# Designing a minibinder against adenosine 5'-phosphosulfate reductase

The binder covers a surface of helices and loops on adenosine 5'-phosphosulfate reductase from Gemmatimonadota, where aromatic and aliphatic side chains lie among charged ones. All structures and binding effects here are computed, and none has been tested experimentally.

Target sequence: MTMHDADTLRHLHPAAILAWAVETFRGRVAMTISFGGPGVVLAHLLSRIDQTVPVIFLDTGLLFEETYAFRQRFAERYGLHVVDVRPAEDPGPLYETDPDRCCTIRKVDPMARALGDYDAWVSAIRRDQGESRRDVEVVEQHEVDGRPLLKVHPLAHWDRATVWRYIVEHEIPYHPLLDRGYTSLGCWPCTRRTHAGEGERAGRWSGRAKTECGLHTFTARASAPATTSLTEARP

Starting binder: DKEIEKKIKEIEKVIKEMEKLKKKGVKILTAEDEMALVKAIMLAKRLIRETSGKYKKIAKKDLKKLKKLLKIIKYR

In silico complex, binder last:
């Protein structure tokens, strides 16, 4: 198993970063994929590396029917191990009156519970997806419930053109509503089509100050020095 | 046949539209233009696999043009 520092990792191809995370945290790494955007390229990369790694799908109960169908087709096509993670309870229609609490109950709390089994969490976040994501690094040292957690973002430095180039080269299926004017698909009550000139995530919580569901901000982040070894993260 | 020629015409319409945008100096595509380009590439690749002779040659030439145009995909 090859040791890498954070500065070395940030210059590698996403496949190499992903392979490193899978090997370093074997049995203790999971990936989240929403299936609601072109970030499915990361799941395709995973399928070529290790199909046994859990791909966590956060089923809020409010996704588009096309999302559920696409998740199933994609997982079958690439032999992925998709693990459905659901809210412990149905909070009802909070998305209208308290969307932050809605996302907490439907996304954050279930994900925090699922992370108990993992030392590394891989996601498809890119820096170019909006202002709230500009500071994302390829590897980030975090804590959850007092326990170390490494967050890995293999696509952090890819732009949208690079993502689409990968999709067309490998003829990867994508969410069918991307053909219908959507650029990011979340829960149906909080998602709309985007207009000319709007950012990738402009259709999410439109007309509200909210720009993130809280899923990628609930863990406590620490700065990792560029020369720090990233091979161990457990108590 | 007529079905294949229709698909080639669709691809070439997308090429023409994207070349117009490039000539105007457009640096950021709309979501609709982006997906039109993506779908044209996918269609051209399918035509290359499924046809022969002149239609395959046309699809290969069009695919080269589309791939060059893909570099203009940007997002804010």
């Amino acid at each position: 198993m090859t040791m890498h520092d954070a500065d070395t990792l940030r210059h590698l191809h996403p496949a190499a970063i992903l392979a490193w995370a899978v090997e370093t945290f074997r049995g203790r790494v999971a990936m989240t994929i929403s299936f609601g955007g072109p970030g499915v390229v990361l799941a395709h990369l995973l399928s070529r590396i290790d199909q046994t790694v859990p791909v966590i799908f956060l089923d809020t109960g409010l996704l588009f029917e096309e999302t559920y169908a696409f998740r199933q087709r994609f997982a079958e096509r690439y032999g992925l191990h998709v693990v459905d993670v659901r809210p412990a309870e149905d909070p009802g229609p909070l998305y209208e009156t308290d969307p932050d609490r809605c996302c907490t109950i439907r996304k954050v709390d279930p994900m925090a519970r699922a992370l108990g089994d993992y030392d590394a969490w891989v996601s498809a976040i890119r820096r170019d997806q909006g202002e709230s994501r500009r500071d994302v690094e390829v590897v980030e040292q975090h804590e959850v419930d007092g326990r170390p957690l490494l967050k890995v973002h293999p696509l952090a430095h890819w732009d949208r053109a690079t993502v689409w180039r990968y999709i067309v080269e490998h003829e990867i299926p994508y969410h069918p509503l991307l053909d219908r004017g959507y650029t990011s698909l979340g829960c149906w009550p909080c998602t709309r089509r985007t207009h000319a000139g709007e950012g990738e995530r402009a259709g999410r919580w439109s007309g509200r100050a909210k720009t993130e569901c809280g899923l990628h901000t609930f863990t406590a982040r620490a700065s990792a020095p560029a020369t720090t070894s990233l091979t161990e993260a457990r108590p | 046949d007529k079905e294949i020629e229709k698909k080639i015409k669709e691809i070439e319409k997308v090429i023409k539209e994207m070349e117009k945008l490039k000539k105007k100096g457009v640096k950021i595509l709309t979501a609709e233009d982006e997906m039109a380009l993506v779908k044209a590439i996918m269609l051209a690749k399918r035509l290359i696999r499924e046809t022969s002779g002149k239609y395959k040659k046309i699809a290969k030439k069009d695919l080269k043009k589309l791939k060059k145009l893909l570099k203009i995909i940007k997002y804010r």

Residues numbered up to 76 are the binder's; higher numbers are the target's. Each candidate is compared with the parent sequence, the best design so far.

## 1. E34L + M35Q + K39R

Problem: In the binder's second helix, E34 touches W164 and pairs with R160, M35 contacts W164, Y174 and L178, and K39 meets D179. What do these swaps do?

Solution: Predicted affinity rises, and this becomes the parent. L34 keeps both neighbors without the salt bridge, while Q35 and R39 hydrogen-bond to D179. Those bonds may outweigh the lost charge pair.

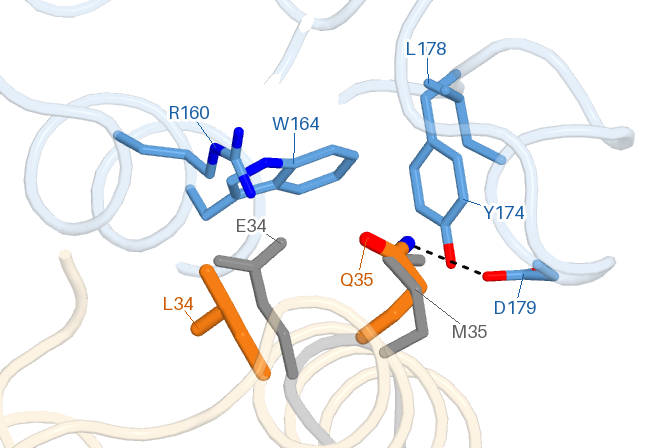
E34L + M35Q near R160, W164 and D179, with old side chains gray, new ones orange and target residues blue. Here and below, any dashes link polar atoms that lie close in one sampled model; the text follows the consensus of the predictions, so the two can differ.

## 2. V38L + R39Q + R49G

Problem: V38 rests against W164, V168 and Y174, R39 bonds to D179's backbone, and R49 pairs with E171. How does this candidate rank?

Solution: It ranks far lower. The binder shifts, L34 leaves W164, and G49 has no lasting contact. Crowding by leucine or glycine's weak helix preference could be responsible.

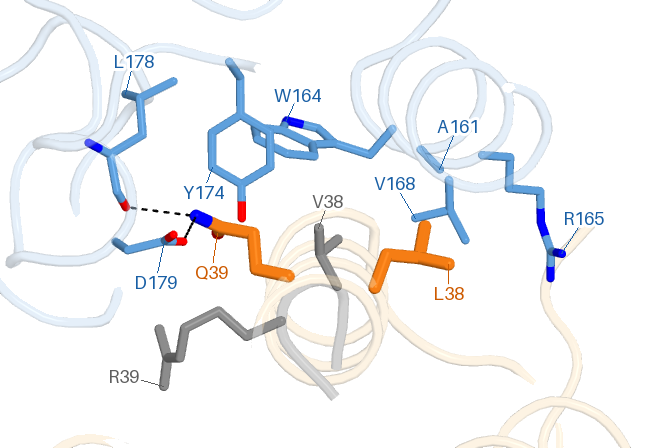
V38L + R39Q near W164, V168 and D179.

## 3. T30V + V38A

Problem: Loop residue T30 touches A196, and V38 lies against W164, V168 and Y174. What follows from swapping both?

Solution: The candidate scores above the parent and replaces it. A38 keeps W164, and the binder repositions so that A31 meets R160 and A161 while E32 pairs with R160. A smaller residue 38 may permit this seating.

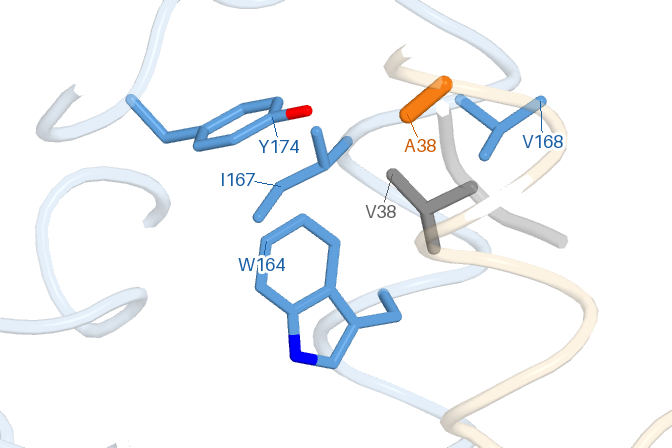
V38A near W164, V168 and Y174.

## 4. L29M + L34K + I73V

Problem: L34 sits against A161, W164 and R165, while loop residues L29 and I73 graze A161 and R165, respectively. What happens to predicted affinity?

Solution: It falls sharply, and no reliable binding arrangement emerges. Lysine beside the positive R165 is a plausible cause, though not an isolated one.

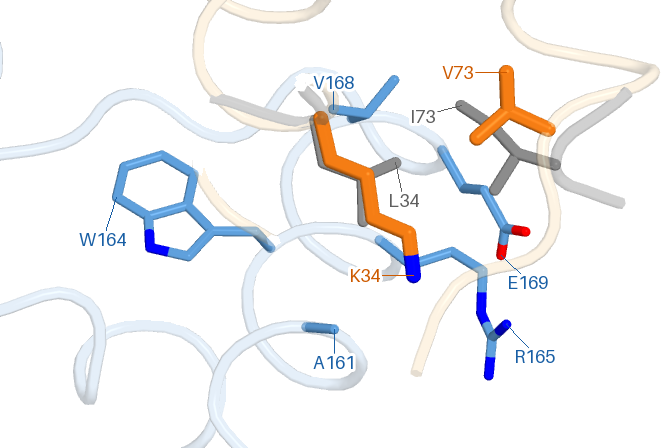
L34K + I73V, overlaid on the parent's pose, near W164 and R165.

## 5. A31V + E32Y

Problem: A31 contacts R160 and A161, and E32 forms a salt bridge with R160. How do valine and tyrosine compare?

Solution: They rank worse. The binder moves, bringing V31 to T183 and E200 and Y32 to G181. The lost salt bridge or added bulk may explain the decline.

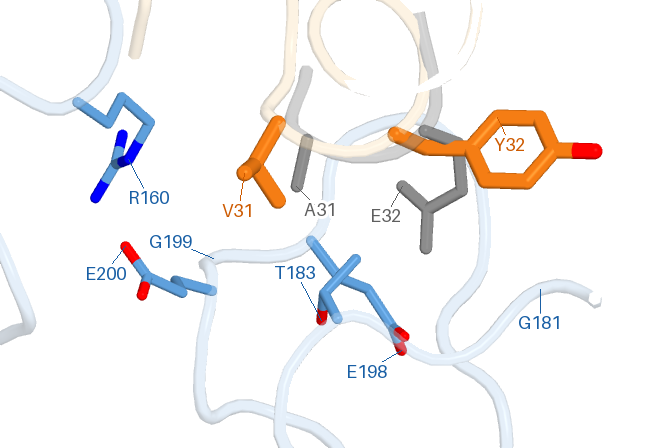
A31V + E32Y near R160, G181 and T183, with the parent overlaid on the new pose.

## 6. L34D + I73A

Problem: L34 contacts A161, W164 and R165, and I73 brushes R165. What do shorter side chains do here?

Solution: They are expected to reduce affinity greatly. D34 pairs with R160, but the binder shifts, E32 loses that partner, and A73 sits free. The new charge pair apparently cannot replace leucine's packing.

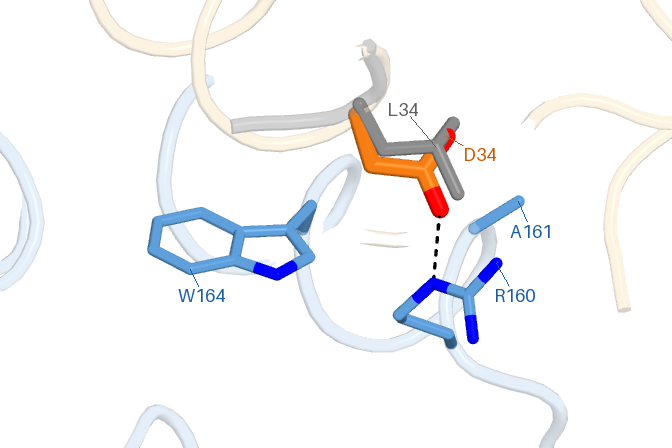
L34D near R160, A161 and W164, with the parent overlaid on the new pose.

## 7. K67R + Y75E

Problem: K67, in the third helix, pairs with E171, while tail residue Y75 has no stable partner. Where does this candidate land?

Solution: It ranks higher and becomes the parent. R67 keeps the salt bridge, E75 just reaches R165, and L70 gains contact with E169. An acid near R165 may help electrostatically.

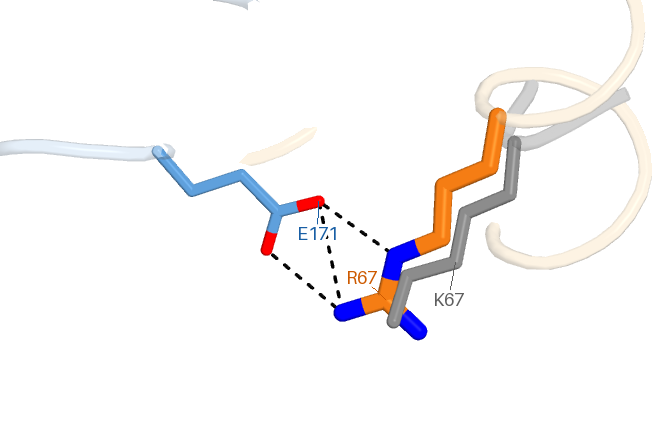
K67R beside E171.

## 8. A31I + A38L + R39W

Problem: A31 meets R160 and A161, A38 touches W164, V168 and Y174, and R39 contacts Y174 and D179. What does extra bulk do?

Solution: Predicted affinity falls steeply, with no trustworthy pose. The close fit at the alanines probably leaves little room, although tryptophan could also interfere.

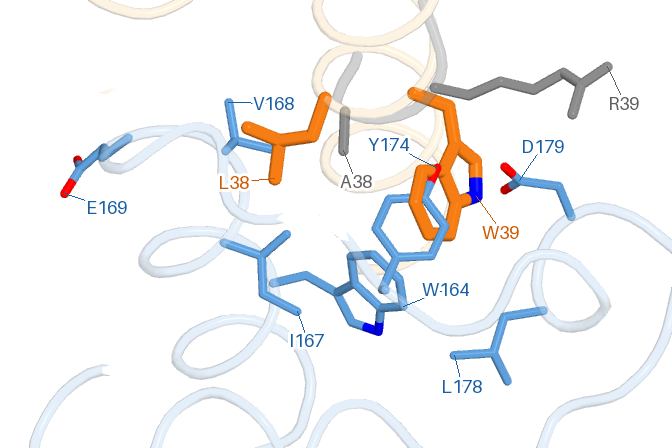
A38L + R39W, overlaid on the parent's pose, near W164, Y174 and D179.

## 9. L34E + Q35M

Problem: L34 and Q35 both contact W164, and Q35 bonds to L178's backbone. How do the starting residues fare now?

Solution: They score far below the parent, and the binder's placement is uncertain. The current seating may need leucine's nonpolar surface, glutamine's hydrogen bond, or both.

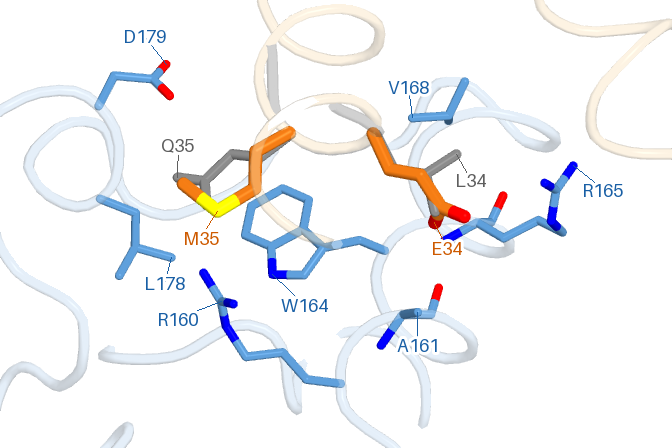
L34E + Q35M, overlaid on the parent's pose, near W164 and L178.

## 10. D33E + M42Q

Problem: D33 has no regular target partner, and M42 leans on E171. What is the predicted effect?

Solution: The ranking is essentially unchanged, so the parent stays. E33 remains unengaged, and Q42 bonds to E171's backbone, perhaps an even trade for methionine's packing.

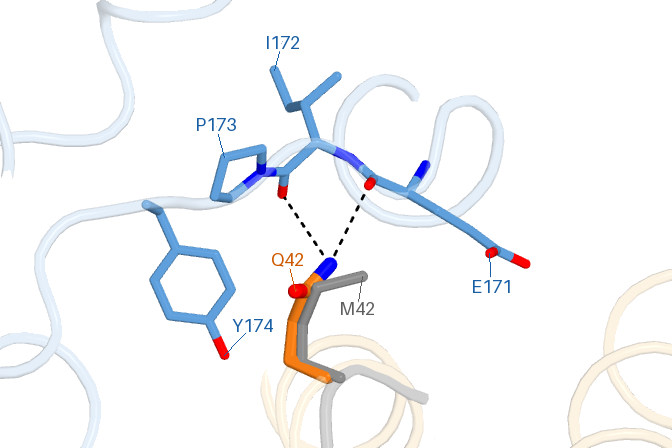
M42Q near E171 and Y174.

## 11. A31L + Q35V + K45Y

Problem: A31 touches R160 and A161, Q35 contacts W164 and L178, and K45 pairs with E171 near the target's like-charged R77. How does this more hydrophobic set rank?

Solution: It ranks much worse and has no dependable pose. Crowding at 31 and the removal of two polar interactions are possible causes.

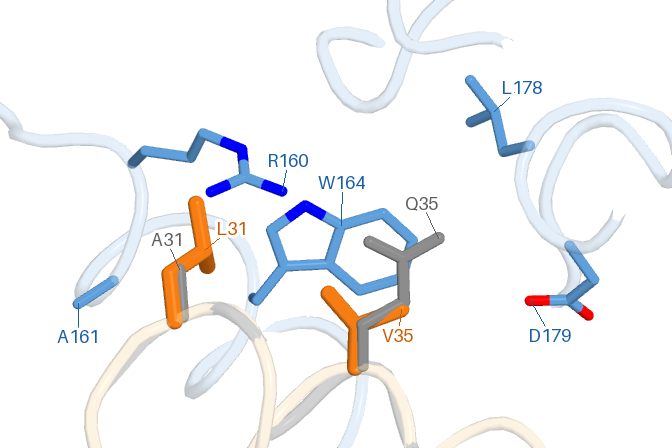
A31L + Q35V, overlaid on the parent's pose, near R160, W164 and L178.

## 12. L34Q + I41F

Problem: L34 lies against A161, W164 and R165, and I41 against E171. What do an amide and an aromatic ring bring?

Solution: Predicted affinity falls a long way, and the complex cannot be modeled confidently. Glutamine may suit W164 poorly, or phenylalanine may be too large.

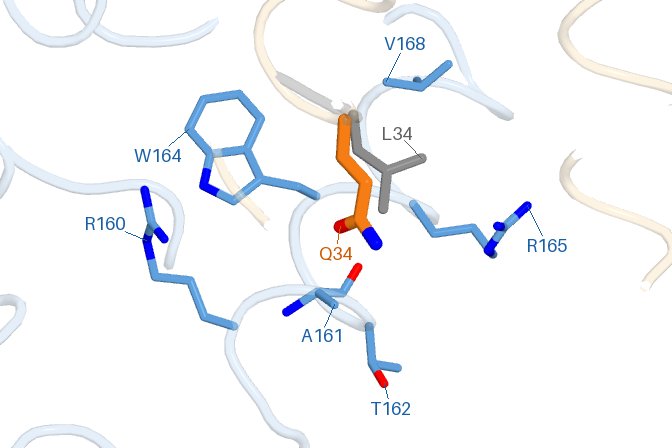
L34Q, overlaid on the parent's pose, near A161, W164 and R165.

## 13. E32D + M42Q

Problem: E32 pairs with R160, and M42 touches E171. How does this combination score?

Solution: It scores level with the parent, which is retained. D32 preserves the salt bridge, suggesting that charge matters more than length, and Q42 again bonds to E171's backbone.

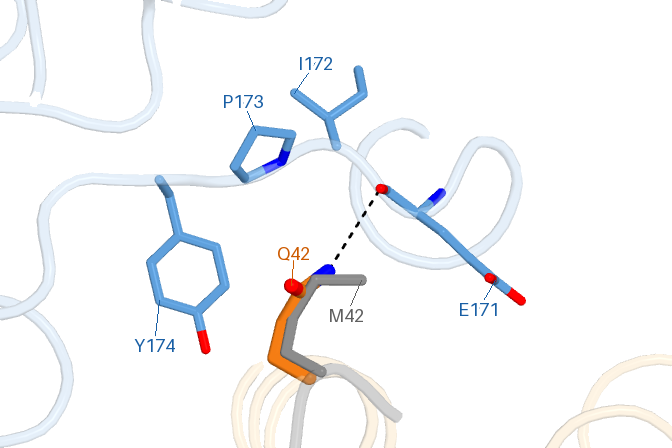
M42Q beside E171, I172, P173 and Y174.

## 14. I41V + M42Q + I73F

Problem: I41 and M42 both contact E171, and I73 skims R165. What is expected of these swaps together?

Solution: They are expected to enhance affinity and are carried forward. V41 keeps E171, Q42 bonds to its backbone and touches Y174, and the backbones of F73 and L70 bond to R165. Since earlier M42Q candidates were neutral, the gain probably involves the other swaps.

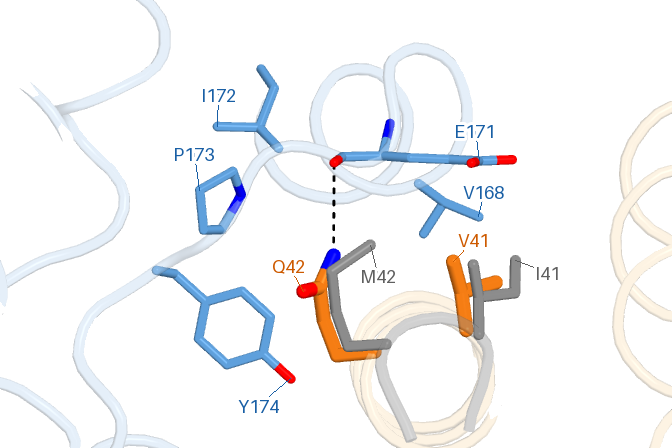
I41V + M42Q near V168, E171 and Y174.

## 15. L29E + E75L

Problem: L29 lightly touches A161, while E75 now pairs with R165 but lies near the acidic E169. What does moving the charge do?

Solution: Predicted affinity holds about steady, and the parent stays. E29 grazes A161 and R165, and L75 contacts R165. A new salt bridge from R76 to E171 may offset the lost one.

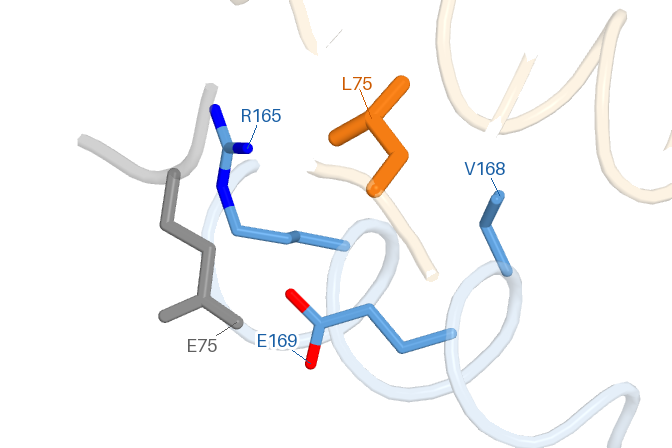
E75L near R165 and E169, with the parent overlaid on the new pose.

## 16. L29E + L34M + L70Q

Problem: L29 brushes A161, L34 contacts A161, W164 and R165, and L70 covers R165, V168 and E169. How does replacing these leucines turn out?

Solution: The candidate ranks far lower. M34 loses A161, Q70 bonds to the backbones of V168 and E169, and F73 loses its bond to R165. L29E appeared in a neutral candidate, so altered packing at 34 or 70 is the likelier cause.

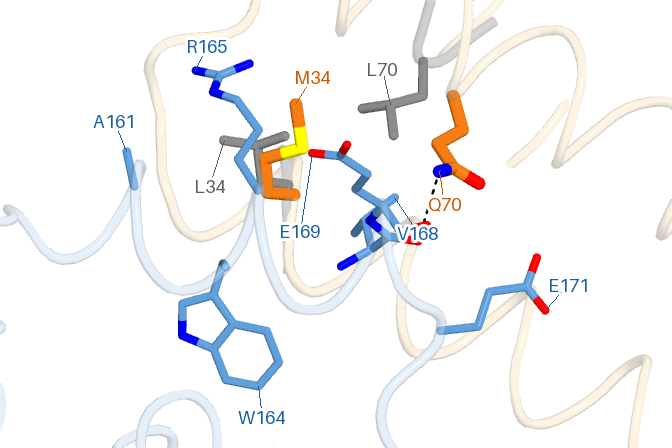
L34M + L70Q near W164, R165, V168 and E169.

## What the target wants

Candidate 14 is the overall best, ranking far above the start with a confidently predicted interface.

Final binder: DKEIEKKIKEIEKVIKEMEKLKKKGVKILVAEDLQALARAVQLAKRLIRETSGKYKKIAKKDLKKLRKLLKIFKER

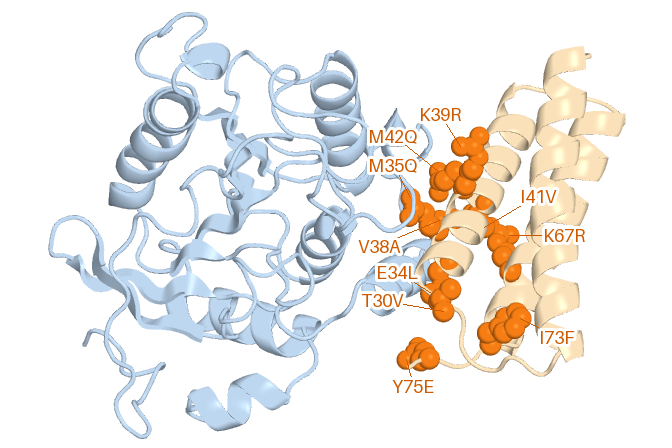
The final complex, with the target pale blue, the binder pale orange and side chains changed from the start as orange spheres.

The predictions favor a second helix seated closely on the target's W164, with leucine at binder position 34 and alanines at 31 and 38. Around these, they favor an acid at 32 for R160, glutamine at 35 for L178's backbone, and arginine at 39 beside D179.

The target's E171 accepts positive residues at 45 and 67, valine at 41, and methionine or glutamine at 42. Leucine at 70 covers R165, V168 and E169, while the tail, including F73, offers backbone hydrogen bonds to R165. Positions 29, 33 and 75 appear tolerant.

The predictions argue against enlarging 31 or 38 and against replacing L34, especially with a polar or charged residue. Because every candidate combines swaps, these single-position preferences remain inferences.